# Changing a minibinder against a Streptomyces STAS domain-containing protein

The target is a STAS domain-containing protein from Streptomyces.

Target sequence: MSGLVHTEDATMIDGSPPASAGHLHTYRTQGHLVLEFHGEIDVSAALDMAPALDAHTARPALTAIIDLSHVEFFDCSGLRLLCRARRRILEHSGQLQLVCAHPLTLQILRVTGLYPVFAPVPRLADALDRPDTEAG

Starting binder sequence: MSFSEPARSLLRFQIALVRGADEEELERLFRELRKNIDSIDSLSREEIERYRRESKGPHEKNREIARR

In silico complex, binder last:
Amino acid sequence: MSGLVHTEDATMIDGSPPASAGHLHTYRTQGHLVLEFHGEIDVSAALDMAPALDAHTARPALTAIIDLSHVEFFDCSGLRLLCRARRRILEHSGQLQLVCAHPLTLQILRVTGLYPVFAPVPRLADALDRPDTEAG
Amino acid sequence: MSFSEPARSLLRFQIALVRGADEEELERLFRELRKNIDSIDSLSREEIERYRRESKGPHEKNREIARR
Repeated sequence: MSGLVHTEDATMIDGSPPASAGHLHTYRTQGHLVLEFHGEIDVSAALDMAPALDAHTARPALTAIIDLSHVEFFDCSGLRLLCRARRRILEHSGQLQLVCAHPLTLQILRVTGLYPVFAPVPRLADALDRPDTEAG
Repeated sequence: MSFSEPARSLLRFQIALVRGADEEELERLFRELRKNIDSIDSLSREEIERYRRESKGPHEKNREIARR
């Protein structure tokens, strides 16, 4: 199954969240694990996504990208999820890059003091083009 | 009076962000939110849904109409 989001799930039916409901899609490319966030990343989505994110970020020496390009809503609960993921990855000697171009999300990073910590790049290609050498 | 303190602090920050509040105001609101950030895990689903609906401004609703 390709992990395609079903748009016909527009109604609220138990077991199948709406198309905009926040969720995590993961895949590997060029030696990176891409943790792709989708939809509206609110408190409920962050709670639902945290177990899978925790499982992925427990790997030793993980080279990961969190990609926010498909996010439709993001608040400080989503920021908390990013910080948790980063802390776990670094704890296991991994590396994390963040893909984000959304102006409001970038503003959250600035006012919380986390912009230099995450050093977000605007597109996935920018994260993949960076060398895997000690950038941070 | 319908929001718990953690939800209220989250909402205040998000509304200010969407409305284009300046950096000083957002930093102050974040400082208040940070005191409650771990308690947001205890919000009810109803409270979360109300928060999400109310944290979208009128301009976000106009954007939604244009999306496909």

All structures and binding outcomes here are computational predictions, and none has been measured.

## 1. Ile37→Asp

How does Ile37→Asp alter the binder's interaction with the target? The predicted interaction is greatly diminished, and the starting design remains the incumbent. Ile37 rests against the target's Arg80, so an acid might seem a natural partner, yet the mutant finds no reliable placement. This spot probably prefers a nonpolar side chain to a short, charged one.

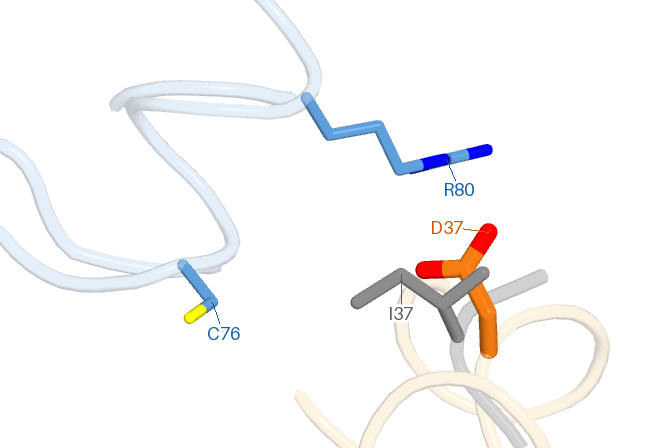
Ile37→Asp on the earlier design's pose, with the old side chain gray, the new one orange, and target residues Cys76 and Arg80 blue. These views use one predicted model apiece and draw its polar contacts as dashes; the description keeps to bonds found in a majority of the models.

## 2. Phe30→Tyr, Ile48→Val and Glu49→Arg

What happens to binding if we go with Phe30→Tyr, Ile48→Val and Glu49→Arg? Predicted binding is roughly unchanged, so the incumbent stays. Tyr30 meets the target's Cys76 and Thr112 as phenylalanine does, and the smaller Val48 still reaches the target's Val43 and Ser44. Neither side chain at binder position 49 makes lasting contact.

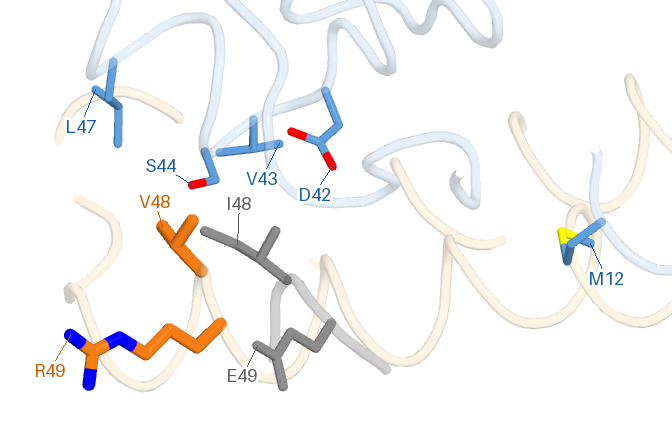
Ile48→Val and Glu49→Arg, with target residues Asp42, Val43, Ser44 and Leu47.

## 3. Ile37→Met

Does Ile37→Met reduce the binder's hold on the target? No, the modelled hold is about the same, and we keep the incumbent. Met37 still lies against the target's Arg80 and adds a backbone hydrogen bond to it, while binder Gln14 loses touch with target Asp75. Methionine's success in replacing isoleucine fits a preference for nonpolar side chains here.

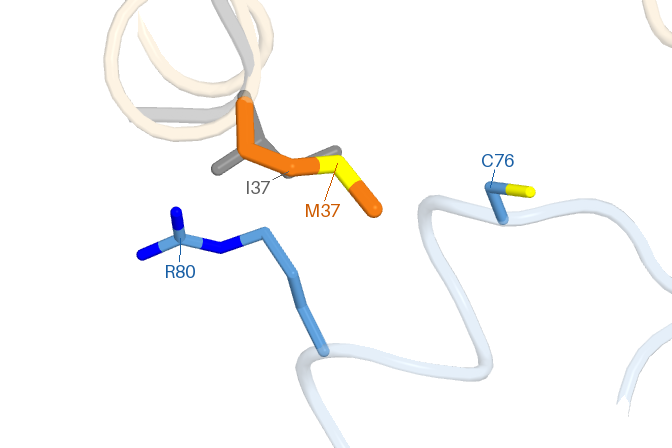
Ile37→Met, with target residues Cys76 and Arg80.

## 4. Ile48→Pro

How does Ile48→Pro affect the interaction? It is predicted to be much weaker, and the change is dropped. Ile48 covers the target's Val43 and Ser44, but with proline no convincing complex emerges. Since valine appears acceptable here, the likely trouble is the backbone: proline lacks an amide hydrogen and may distort the binder's third helix.

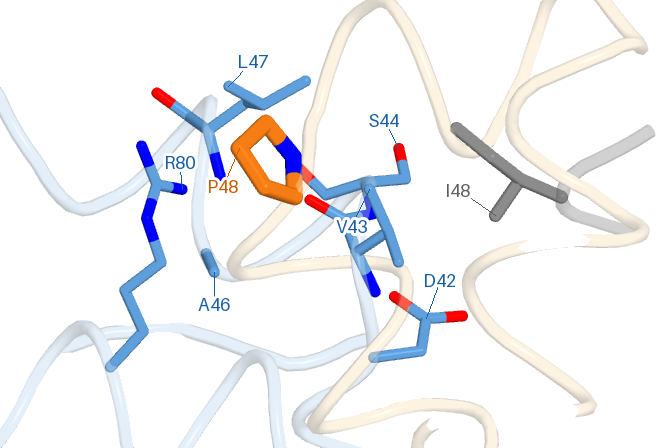
Ile48→Pro on the earlier design's pose, with target residues Val43, Ser44 and Leu47.

## 5. Phe30→Asn

What happens if we go with Phe30→Asn? Predicted binding gets far weaker, so the incumbent stands. Phe30 sits against the target's Cys76 and Thr112, whereas the mutant cannot be placed with confidence. Asparagine's polar amide may suit this patch poorly, and it is also an unfavorable residue for a helix.

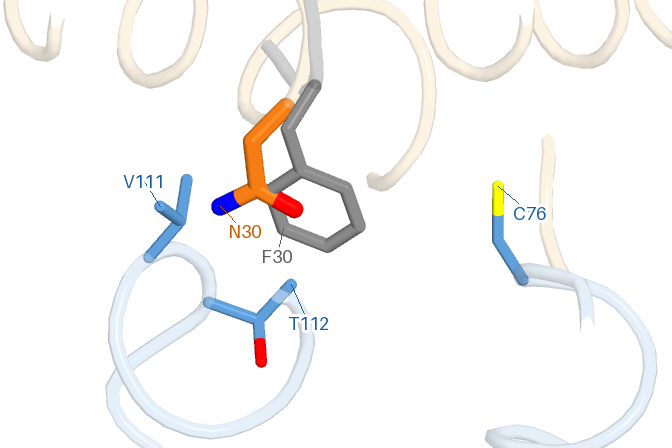
Phe30→Asn, with target residues Cys76, Val111 and Thr112.

## 6. Glu27→Arg, Phe30→Tyr and Ile40→Leu

Do Glu27→Arg, Phe30→Tyr and Ile40→Leu loosen the hold? No, the predicted hold becomes firmer, and this mutant is the new incumbent. Arg27 keeps contact with the target's Val111, and Tyr30 with its Cys76 and Thr112, while Leu40 only grazes its Val43 and Ser77.

Elsewhere, binder Glu23 reaches target Val111. Binder Lys56 gains a salt bridge to target Asp42, as binder Arg52 loses one to target Glu40. With the changes made together, none can take the credit alone.

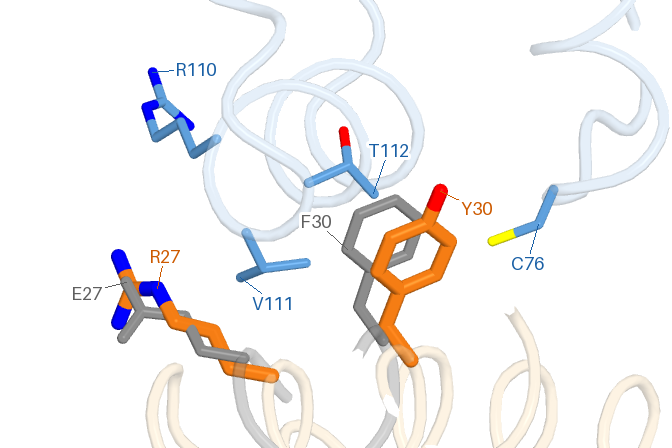
Phe30→Tyr and Glu27→Arg, with target residues Cys76, Arg110, Val111 and Thr112.

## 7. Lys56→Arg

How does Lys56→Arg alter the interaction? The computed interaction is enhanced, and Arg56 is carried forward. Both side chains form salt bridges with the target's Glu40 and Asp42 and lean on its Phe73. Arginine's broad, flat guanidinium group may pair better with these acids, though the unchanged partners cannot prove it. Binder Leu43 also gains contact with target Val43, while binder Leu10 and Tyr51 lose contact with target Cys76 and Val43, respectively.

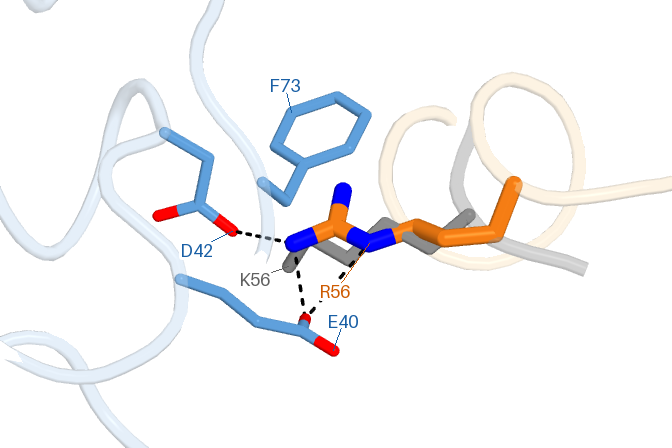
Lys56→Arg, with target residues Glu40, Asp42 and Phe73.

## 8. Asp41→Phe

What happens to binding with Asp41→Phe? It is predicted to weaken sharply, and the incumbent is retained. Asp41 touches the target's Leu47 and forms a salt bridge with its Arg80. Phenylalanine cannot supply that charge pair, and the mutant has no dependable pose. In these surroundings, either the lost charge or the added bulk could be responsible.

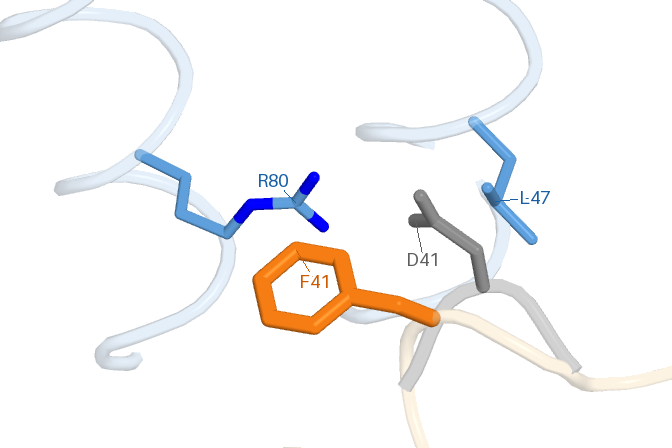
Asp41→Phe on the earlier design's pose, with target residues Leu47 and Arg80.

## 9. Ile37→Met, Asp41→Phe and His59→Arg

Does combining Ile37→Met, Asp41→Phe and His59→Arg reduce the hold? No, the modelled hold is firmer, and all three enter the incumbent. Phe41 now spreads across the target's Val43, Ala46, Leu47, Ser77 and Arg80, while Met37 leaves Arg80 and just brushes the target's Cys76 and Ser77. Where His59 has no stable contact, Arg59 forms salt bridges to the target's Glu40 and Asp42 and rests on its Phe73.

So a change that is costly alone can be accommodated in company. Flexible Met37 may make room for the ring, or Arg59 may anchor the complex, but this mutant cannot separate their effects.

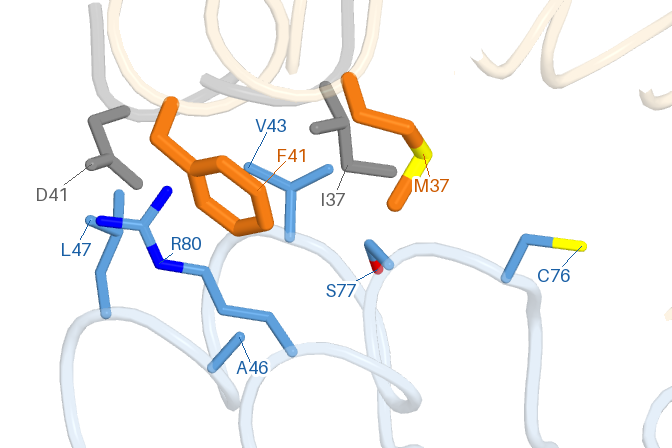
Asp41→Phe and Ile37→Met, with target residues Val43, Ala46, Leu47, Cys76, Ser77 and Arg80.

## 10. Phe41→Tyr, Tyr51→Met and Ile65→Thr

How do Phe41→Tyr, Tyr51→Met and Ile65→Thr alter the interaction? It is greatly diminished in the prediction, and we discard the mutant. No trustworthy pose is found, so we reason from the incumbent. Tyr41 adds a hydroxyl to a closely fitted ring, and Met51 cannot reproduce tyrosine's hydrogen bond to the target's Asp75. Thr65 offers less nonpolar surface to the target's His102, Pro103 and Leu104. Any of these could contribute.

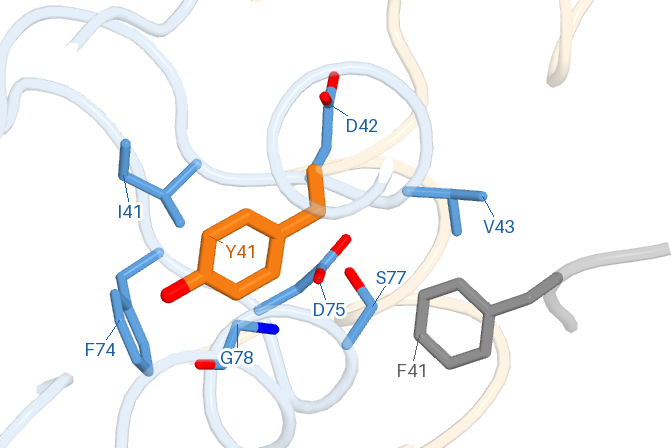
Phe41→Tyr on the earlier design's pose, with target residues Asp42, Val43, Asp75 and Ser77.

## 11. Phe41→Asp

What if we go back with Phe41→Asp? Predicted binding hardly moves, and the incumbent keeps Phe41. Aspartate gives up the ring's broad coverage but still touches the target's Leu47 and restores the salt bridge to its Arg80. Binder Met37 also returns to that arginine. The two arrangements seem to be a fair trade, suggesting that the gain in mutant 9 does not depend on Phe41.

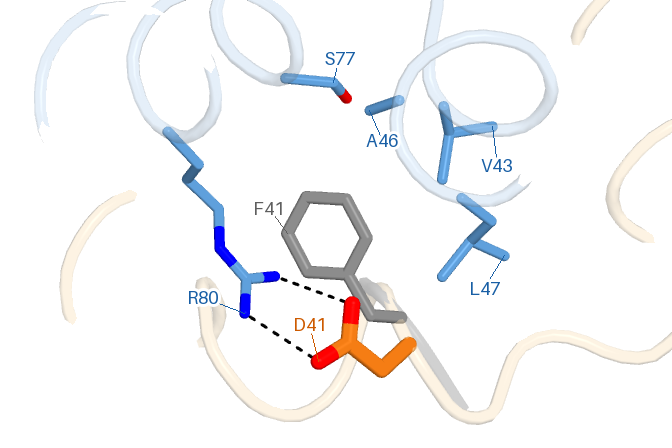
Phe41→Asp, with target residues Val43, Ala46, Leu47, Ser77 and Arg80.

## 12. Gln14→Glu, Val18→Ala and Arg63→Ser

Do Gln14→Glu, Val18→Ala and Arg63→Ser weaken the hold? Yes, the predicted hold is much reduced, so nothing is carried forward. The mutant's placement is uncertain. In the incumbent, Gln14 lies against the target's Asp75, which could repel a glutamate. Arg63 contacts the target's Glu72 and makes a salt bridge to its Glu40, which serine cannot replace. Val18 only skims the target's Leu104, making it a less obvious suspect, though no change is isolated.

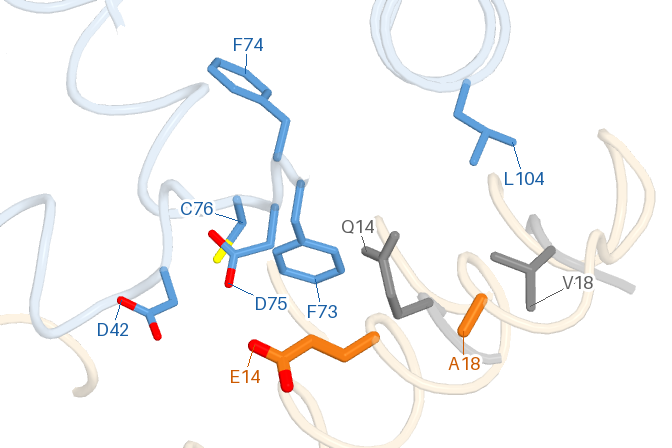
Gln14→Glu and Val18→Ala, with target residues Phe73, Phe74, Asp75 and Leu104.

## 13. Tyr30→Ser

How does Tyr30→Ser alter the interaction? It leaves the computed interaction essentially unaltered, and Tyr30 stays. Tyrosine rests on the target's Thr112, whereas serine makes only glancing contact with its Val111 and Thr112. A ring is apparently dispensable here, although asparagine is costly in the starting design. Contacts added since then may compensate, or asparagine may pose a problem of its own.

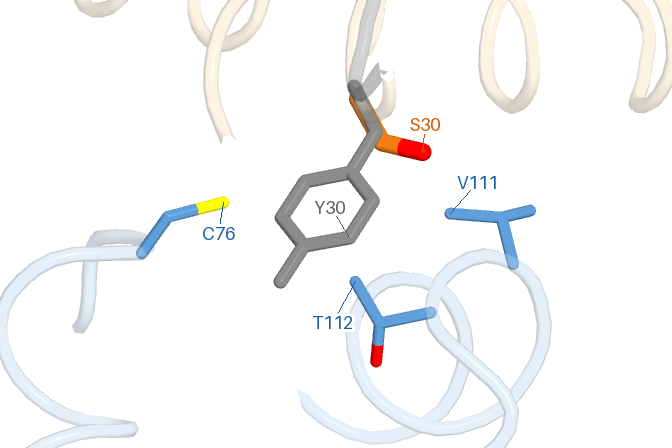
Tyr30→Ser, with target residues Cys76, Val111 and Thr112.

## 14. Gln14→Met, Phe41→Asp and Arg63→Lys

What happens if we go with Gln14→Met, Phe41→Asp and Arg63→Lys? Binding is predicted to get far weaker, and the incumbent remains. Met14 touches the target's Phe73 instead of its Asp75, and Asp41 again pairs with its Arg80. Lys63 keeps the salt bridge to the target's Glu40, but the backbone hydrogen bond to its Glu72 disappears. Because Phe41→Asp alone is about neutral, suspicion falls on binder positions 14 and 63, or on the combination.

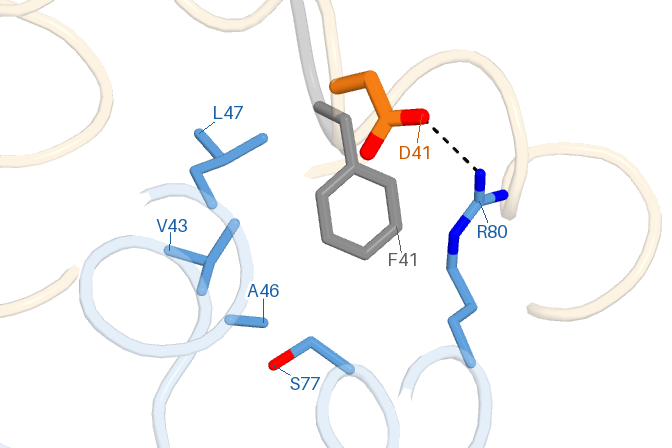
Phe41→Asp, with target residues Val43, Ala46, Leu47, Ser77 and Arg80.

## 15. Leu33→Tyr, Arg52→Lys and Ile65→Val

Do Leu33→Tyr, Arg52→Lys and Ile65→Val reduce the hold? Yes, the modelled hold falls greatly, and the changes are set aside. Tyr33 stays against the target's Cys76 and adds hydrogen bonds to the backbone there and at Ser77. Lys52 preserves the salt bridges to the target's Glu40 and Asp42.

Val65, however, loses isoleucine's contact with the target's His102, Pro103 and Leu104, and binder Asn62 detaches from target Phe73 and His102. Loosening at this end of the third helix is a plausible cause, though it is not tested separately.

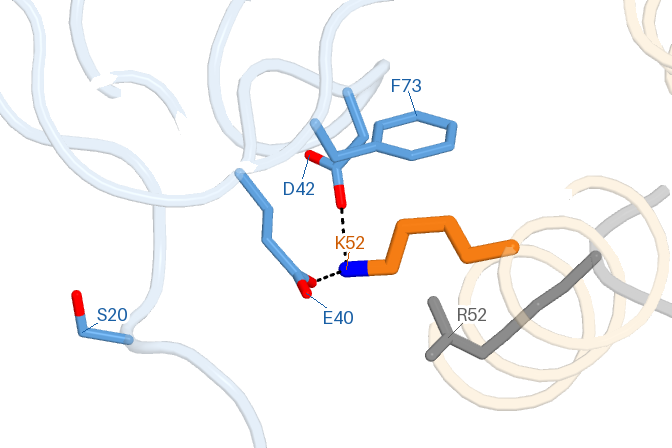
Arg52→Lys, with target residues Glu40, Asp42 and Phe73.

## 16. Arg27→Leu

How does Arg27→Leu alter the interaction? The predicted interaction is greatly diminished, so Arg27 stays. Leucine might seem a good match for the target's Val111, but it fails to maintain arginine's contact. Binder Phe13 and Glu23 also lose that valine, and binder Leu10 loses target Cys76. Since both glutamate and arginine touch Val111 from here, reach and a polar tip may matter more than hydrophobicity.

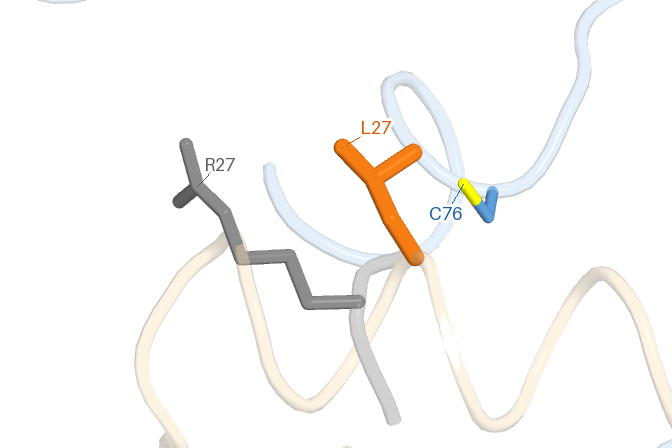
Arg27→Leu, with the old binder laid onto the new pose and target residue Cys76 drawn.

## What does this target want from a binder?

The best design is mutant 9, which carries Glu27→Arg, Phe30→Tyr, Ile37→Met, Ile40→Leu, Asp41→Phe, Lys56→Arg and His59→Arg. It is predicted to bind far better than the start, with a confidently modelled interface.

Final binder sequence: MSFSEPARSLLRFQIALVRGADEEELRRLYRELRKNMDSLFSLSREEIERYRRESRGPREKNREIARR

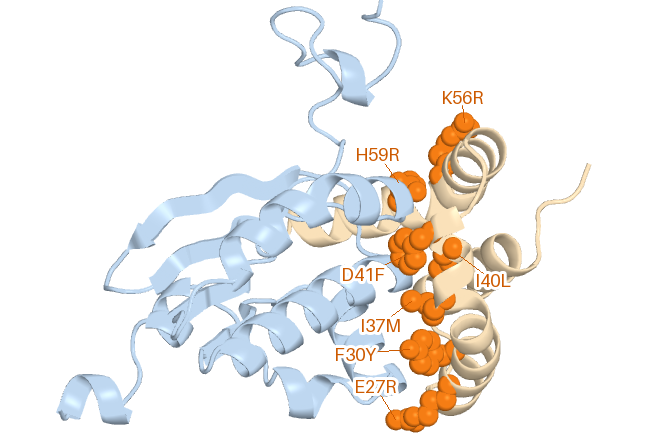
The final complex, with the target pale blue, the binder pale orange, and side chains that differ from the start as orange spheres.

The predictions favor positive charge facing the target's Glu40 and Asp42, supplied by binder Arg52, Arg59 and Arg63. Arginine also outperforms lysine at position 56, although it has no steady contact in the final model.

They also favor nonpolar coverage. Binder Leu10, Phe13, Leu17, Leu26 and Leu33 cover the target's Cys76, Leu104, Ile108 and Val111, though most are never varied. Binder Ile48 meets target Val43, and binder Ile65 covers target His102 to Leu104. Binder Gln14 and Tyr51 against target Asp75, and binder Asn62 against target His102, supply polar partners. Changes at binder positions 14, 51, 63 and 65 appear only in poorly faring combinations, so keeping those residues is a cautious choice.

Position 27 appears to want a long side chain with a polar tip, and position 37 a nonpolar one. In the final setting, position 41 accepts phenylalanine or aspartate, and position 30 tyrosine or serine. The predictions argue against Leu27, Asp37 and Pro48, against Asn30 in the starting design, and against introducing Phe41 on its own.